The starting design is a nanobody modelled against a TPM domain-containing protein from Nitriliruptoria. Every structure and every effect on binding described here is computed, not measured.

Target sequence: MRRAARAALMALTTLPLTACGEPPVDLDVPEREPGQVVLDQAEILDQAEIEDRLRPFDDRDVVALTYETEQASRGEARRAGQLLIEQWGADVALVAVARPGDFESTIVDREDPRDRQRFFGIEPVDTFDVPGSLREEIVEETVPAIAVDNDWQQVFLAAAEDLRVGLAEREEREAGPGEPQTE

Starting nanobody: QVQLVESGGGSVQAGGSLRLSCAASGYTENIVFMGWFRQAPGKEREGVAALRRRRGIPYYADSVKGRFTVSLDNAKNTVYLQMNSLKPEDTALYYCAAEVAIWKSGGDIKTRIYWGQGTQVTVSA

Structure prediction before any mutation:
Amino acid sequence: MRRAARAALMALTTLPLTACGEPPVDLDVPEREPGQVVLDQAEILDQAEIEDRLRPFDDRDVVALTYETEQASRGEARRAGQLLIEQWGADVALVAVARPGDFESTIVDREDPRDRQRFFGIEPVDTFDVPGSLREEIVEETVPAIAVDNDWQQVFLAAAEDLRVGLAEREEREAGPGEPQTE
Amino acid sequence: QVQLVESGGGSVQAGGSLRLSCAASGYTENIVFMGWFRQAPGKEREGVAALRRRRGIPYYADSVKGRFTVSLDNAKNTVYLQMNSLKPEDTALYYCAAEVAIWKSGGDIKTRIYWGQGTQVTVSA
């Protein structure tokens, strides 16, 4: 593991870690439980309902991730999704990340209300193609329209459904008589 | 680019009532939330009452439940705070706040909070 090698280098030299410029992803991914599709570290989801939506996802392993970190950003969300896919062997990650407290439903209960920093992303494994237009529609139209009401449960439900429908349309089933065919 | 103008503050005896108003102007289409905060001398600012614009579900601090009522006139972009059965401990500077969705491409789901200048409420024993 790189951590052990880094410790050895730190004993003798200035480490080239400063040359990387980016902190590591602020996410600790646990070992995947059998059948697990939700890692809700922010504790903002009804996990059973999300699992019911994700598990019957046809021949795709789609997982959901939520967490909070002071380094929340678009890049953090992307890298967190990539890490989760690698660690769990999934096909696609749906990721929500926010700075601590920024997932809360209202600012009235907050000790120090502030501008909210929240990010949502869809991260496919390198070998799985999610069309750019589908991803853009979900992250720029579907999700923000729901997230403004701070309904993160519905964000994940709607994103998963739009992903399922969009991927099914992409694959096209010309062998399915009577099914609508639109392109 | 949202401006908030409060009105309705003043002095009243304990047991009395006041009604605060806060009118929003400017780019109000993306307001998702409006509400009231207050800060008493020597205390930290606290949330009092609020409404989401689309769903209208009110939030109240425990200390004001049953005495204060928040309401929103969407046509005027104005939030109201009806304060009944006022107590000396309700004495504070009351601030209007609006949370505005800031649209960004690429998955950013950000908001910005705008504040009014505050209106004083003083409740005499």

Numbering is sequential along each chain, not by an antibody scheme. The nanobody's CDR3 runs along a target strand, where binder Gly107, Ile109 and Thr111 pair through their backbones with target Phe120, Arg118 and Arg116. Binder Phe33, Phe37 and Ile113 gather around target Ile107, and CDR2 arginines reach target Asp149 and Asp151.

Below, replaced residues belong to the binder, and their contact partners to the target.

## Mutant 1: position 111

Thr111 to Lys changes a residue that hydrogen-bonds to the Arg116 backbone. The calculation strongly disfavors it and finds no reliable pose. Lysine may be hard to accommodate near Arg116 and Arg118 with the surrounding binder residues as they stand.

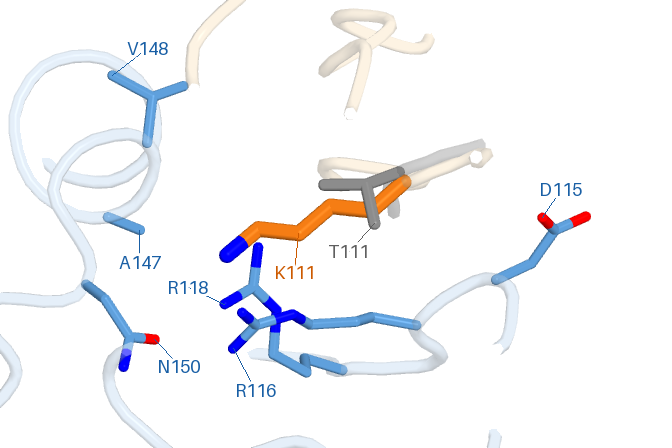
Thr111 to Lys, overlaid on the earlier pose near target Arg116 and Arg118, with the old side chain gray, the new one orange and target residues blue. Here and below, any dashes link polar atoms that lie close in one sampled model; a bond that most other predictions lack is treated as absent in the text.

## Mutant 2: positions 33, 110 and 113

The replacements are Phe33 to Trp, Lys110 to Tyr and Ile113 to Trp. Phe33 lies against Thr106 and Ile107, Lys110 against Gln117 and Phe119, and Ile113 against Ile107, Pro113 and Arg114. Predicted binding is far weaker, with no dependable placement. Three larger side chains may overcrowd the interface.

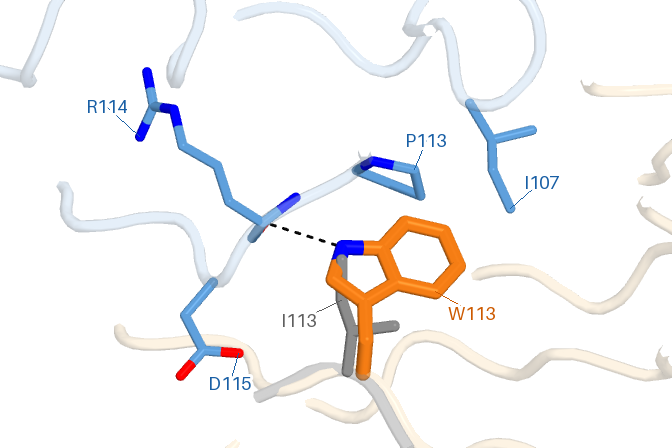
Ile113 to Trp beside target Ile107, Pro113 and Arg114.

## Mutant 3: positions 59, 106 and 109

Tyr59 to Ile alters a contact with Thr106, Gly106 to Arg a backbone bonded to Arg74 and Glu140, and Ile109 to Pro the pairing with Arg118. The mutant is much less likely to bind, by the model, and its pose is unresolved. Proline lacks the amide hydrogen used in strand pairing, a plausible but unisolated cause.

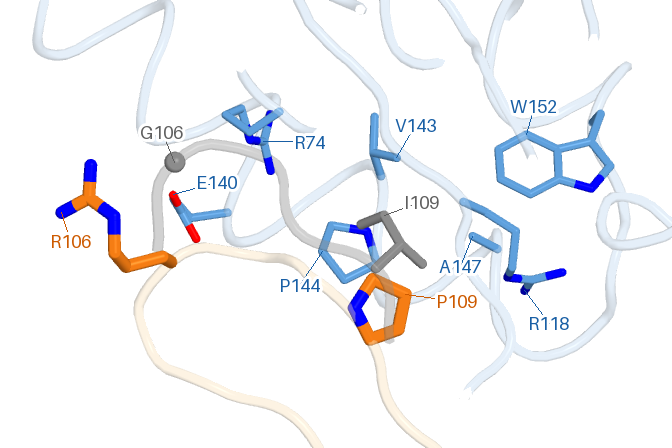
Ile109 to Pro and Gly106 to Arg, with target Arg74, Arg118 and Glu140.

## Mutant 4: position 110

Lys110 to Thr shortens a side chain resting on Gln117 and Phe119. Predicted binding is essentially unchanged, and lysine stays. Threonine keeps only the Gln117 contact, and binder Asp108 loses its salt bridge to Arg74, suggesting that neither lost contact is essential.

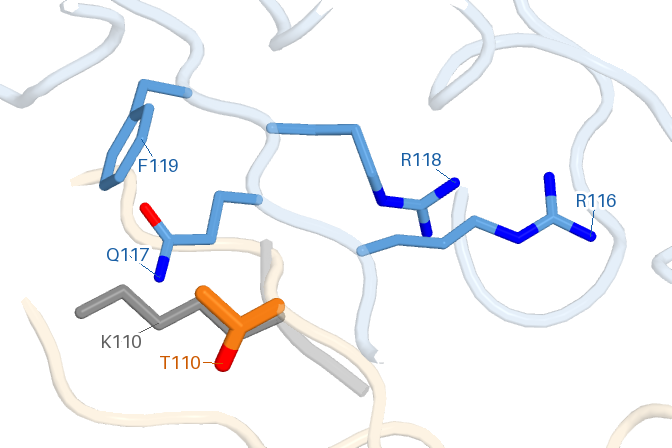
Lys110 to Thr beside target Gln117 and Phe119.

## Mutant 5: position 108

Asp108 to Glu lengthens an acid that pairs with Arg74 and touches Phe119. The modelled interaction gets stronger, making this the best design so far. Glutamate still touches Phe119 but trades the salt bridge for a hydrogen bond to Gln117. Its extra reach may let the loop settle better.

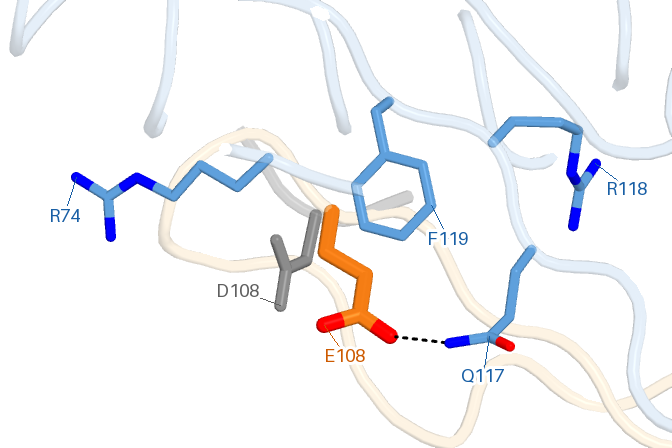
Asp108 to Glu among target Arg74, Gln117 and Phe119.

## Mutant 6: positions 33, 50 and 112

This mutant combines Phe33 to Tyr, beside Thr106 and Ile107; Ala50 to Ser, grazing Val108; and Arg112 to Gln, at a salt bridge with Asp115. It is predicted to bind more weakly and is dropped. Tyr33 and Ser50 gain hydrogen bonds to Ser105 and Thr106, respectively, which perhaps cannot repay losing the salt bridge and position 33's contact with Ile107.

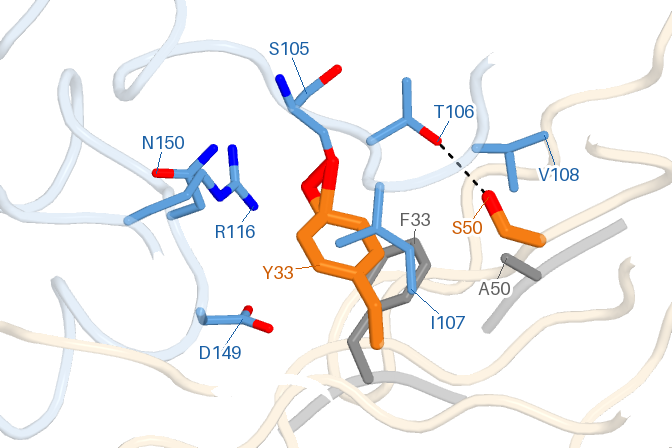
Phe33 to Tyr and Ala50 to Ser near target Ser105, Thr106 and Val108.

## Mutant 7: positions 33, 103 and 104

Phe33 to Glu comes with Trp103 to Ile and Lys104 to Ser. Phe33 touches Thr106 and Ile107, Trp103 now has no persistent partner, and Lys104 touches Pro144. The calculation favors the combination, and all three are carried forward. Glu33 keeps the packing and adds hydrogen bonds to Thr106 and the Ile107 backbone. These may explain the gain, since Ile103 and Ser104 hardly meet the target.

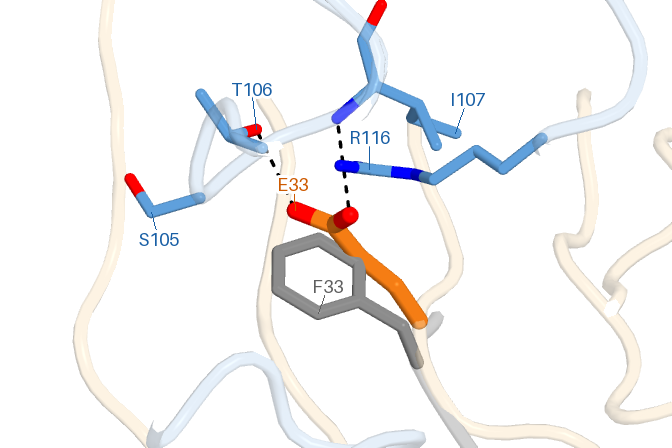
Phe33 to Glu beside target Thr106 and Ile107.

## Mutant 8: positions 33, 99 and 105

Glu33 to Asn changes that hydrogen-bonding residue, Glu99 to Leu an acid paired with Arg116, and Ser105 to Lys a residue brushing Glu140. Together they are predicted to weaken binding greatly. Lys105 packs against Glu140, but Asn33 makes neither hydrogen bond and Leu99 cannot form the salt bridge. Removing both acids near Arg116 is probably costly.

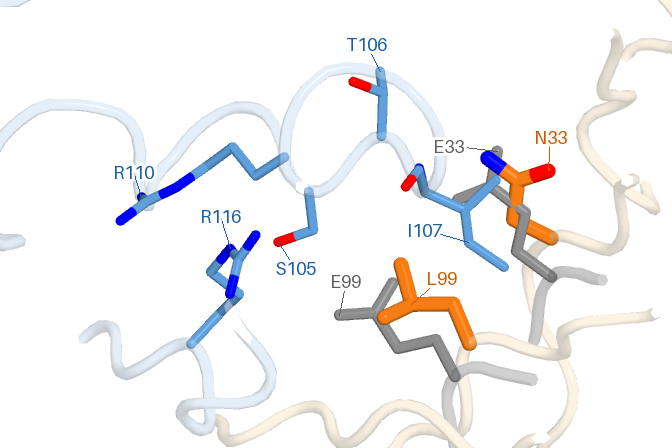
Glu33 to Asn and Glu99 to Leu near target Thr106, Ile107 and Arg116.

## Mutant 9: positions 33, 99 and 107

Glu33 to Thr and Glu99 to Asp shorten the partners of Thr106 and Arg116, while Gly107 to Leu adds a side chain where the backbone pairs with Phe120. The modelled interaction gets much weaker. Asp99 keeps its salt bridge, but Thr33 loses the hydrogen bonds. Leu107 contacts Arg74, Phe120 and Val139 without the backbone pairing, so bulk may disturb the strand.

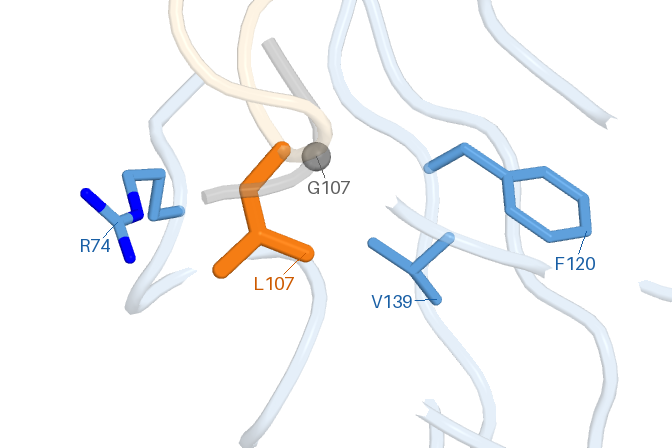
Gly107 to Leu among target Arg74, Phe120 and Val139.

## Mutant 10: positions 33, 104 and 108

Glu33 to Phe, Ser104 to Lys and Glu108 to Asp restore starting residues at sites that meet Thr106, Glu140 (faintly) and Gln117, respectively. The calculation disfavors this reversal. Asp108 regains Arg74, but Phe33 makes no hydrogen bonds and Lys104 has no lasting contact, consistent with both glutamates being useful.

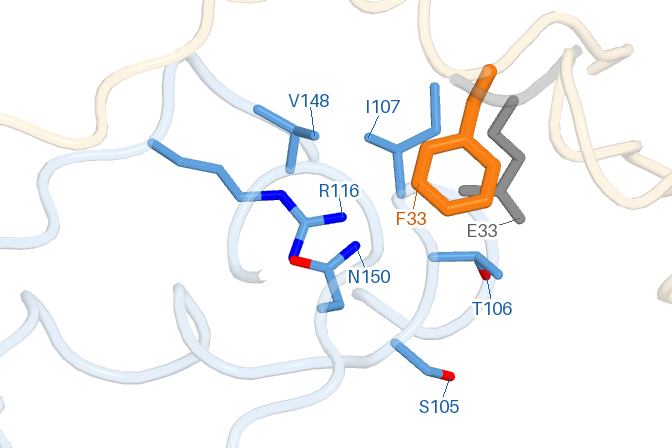
Glu33 to Phe beside target Ser105, Thr106 and Ile107.

## Mutant 11: positions 52, 109 and 111

Arg52 to Lys alters a residue bonded to Ser105 and Asp149. It accompanies Ile109 to Met and Thr111 to Lys, at residues paired with Arg118 and Arg116. The mutant is predicted to bind more tightly and becomes the best design so far.

Lys52 keeps the backbone hydrogen bonds. Met109 preserves strand pairing and reaches Phe120, Val143, Pro144 and Trp152, while Lys111 hydrogen-bonds to Asn150 and the Val148 backbone despite the nearby charge of Arg118. Lys111 alone was strongly disfavored in the starting design, so its effect appears to depend on context, perhaps on flexible Met109 filling the neighboring hydrophobic patch.

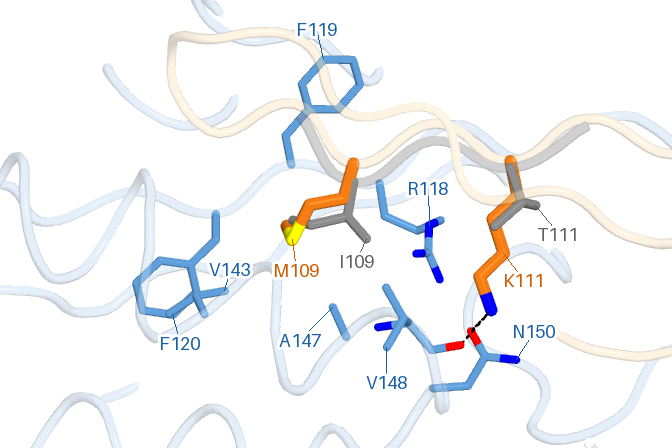
Ile109 to Met and Thr111 to Lys near target Arg118, Phe120, Val143 and Val148.

## Mutant 12: positions 32, 58 and 101

Val32 to Thr and Ala101 to Asp change residues that skim Val148, and Pro58 to Thr changes one with no stable target contact. The result is more likely to bind, by the model, and all three are kept. Thr32 sits more closely against Val148, but several contacts elsewhere disappear, so the contacts do not readily explain the gain.

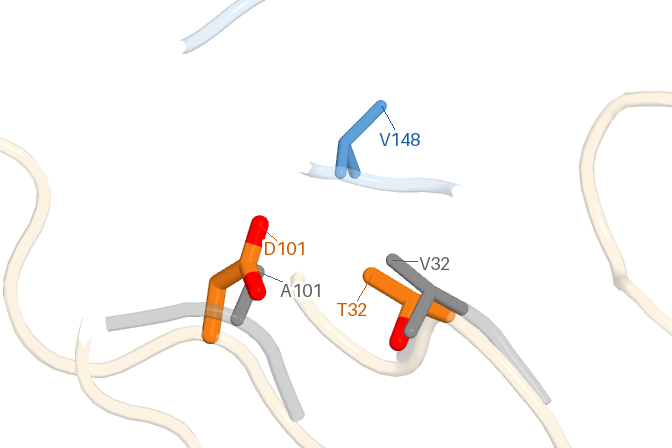
Val32 to Thr and Ala101 to Asp beside target Val148.

## Mutant 13: positions 54, 55 and 105

Arg54 to Lys changes a salt-bridge partner of Asp149. Arg55 to Leu and Ser105 to Arg change residues in marginal contact, the former with Asp149 and the latter with Arg74 and Glu140. The modelled interaction stays about level, and none is adopted. All three new residues touch the target only lightly, suggesting a tolerant rim.

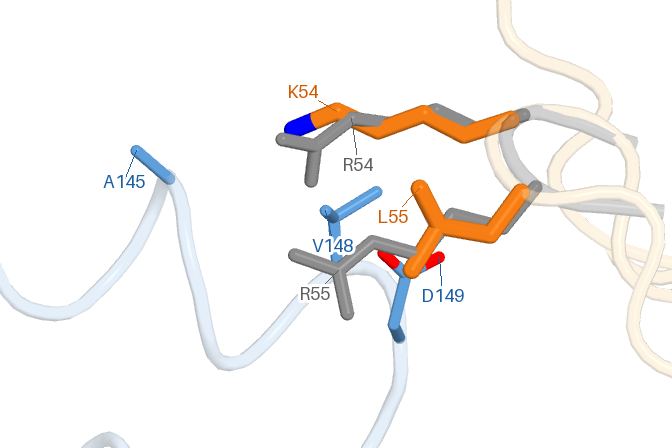
Arg54 to Lys and Arg55 to Leu near target Ala145 and Asp149.

## Mutant 14: positions 35, 101 and 110

Gly35 to Met, Asp101 to Met and Lys110 to Glu replace residues in slight contact with Ile107, Val148 and the Arg116–Gln117 stretch, respectively. Predicted binding weakens sharply, and no convincing pose emerges. Those faint contacts do not explain it, though methionine may not fit the space left by Gly35.

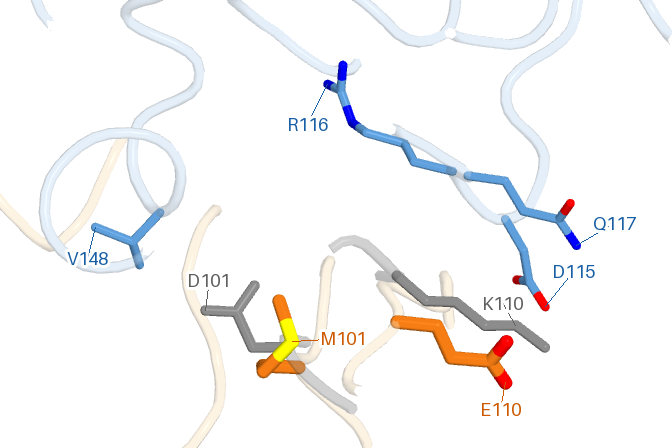
Lys110 to Glu and Asp101 to Met, overlaid on the earlier pose near target Arg116, Gln117 and Val148.

## Mutant 15: positions 109, 111 and 113

Met109 to Trp, Lys111 to Ser and Ile113 to Arg replace residues whose backbones bond to Arg118, Arg116 and Asp115, respectively. The calculation strongly disfavors the set. Those backbone bonds vanish, although Trp109 still touches Trp152 and Ser111 makes another hydrogen bond to Arg116. Arg113 bonds to the Ile107 and Arg110 backbones but sits near Arg110's positive charge. Bulk and repulsion may pry the strand away.

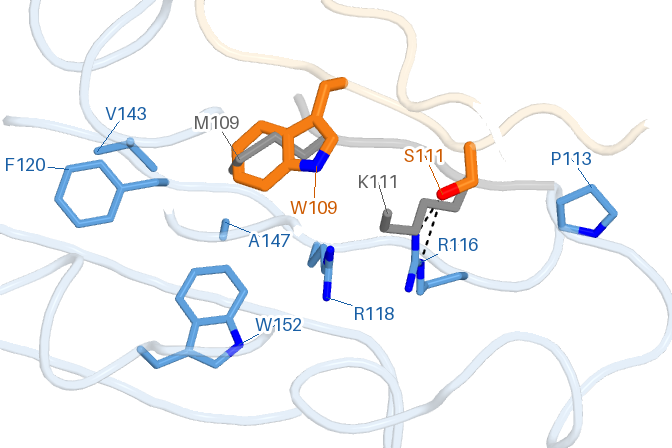
Met109 to Trp and Lys111 to Ser near target Arg116, Arg118 and Trp152.

## What the predictions favor

Mutant 12 is the best overall, with a confidently modelled interface and far stronger predicted binding than the start.

Final nanobody: QVQLVESGGGSVQAGGSLRLSCAASGYTENITEMGWFRQAPGKEREGVAALKRRRGITYYADSVKGRFTVSLDNAKNTVYLQMNSLKPEDTALYYCAAEVDIISSGGEMKKRIYWGQGTQVTVSA

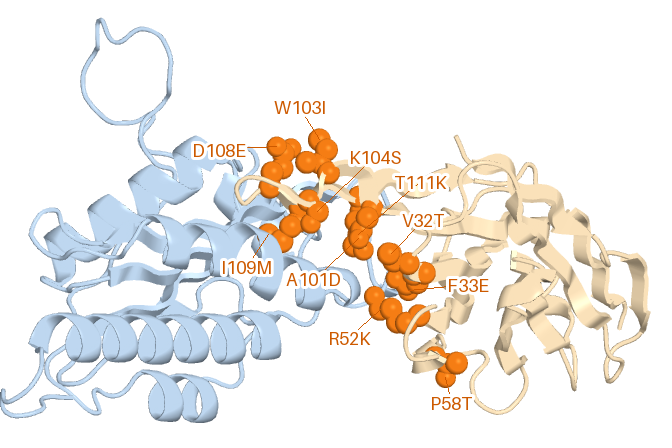
The final complex, with the target pale blue, the binder pale orange and side chains that differ from the start as orange spheres.

The predictions favor a CDR3 that pairs with target Arg116, Arg118 and Phe120 through binder Lys111, Met109 and Gly107. Position 109 suits a flexible hydrophobic side chain reaching target Phe120, Val143 and Trp152, while lysine at 111 is favored only alongside other changes.

Binder acids complement the target's polar and basic groups: Glu33 bonds to Thr106 and Ile107, Glu99 pairs with Arg110 and Arg116, and Glu108 with Arg74 in the final model. Only Glu108 shows a predicted gain in isolation. Binder Arg112 pairs with target Asp115, and binder Phe37 and Ile113 cover target Ile107 and Pro113.

Judging from combined replacements, the model argues against bulk at binder Gly35, Gly106 and Gly107, proline or tryptophan at 109, tryptophan or arginine at 113, and removing the charges at 33, 99 and 112. Above all, it disfavors new side-chain contacts that come at the cost of backbone pairing.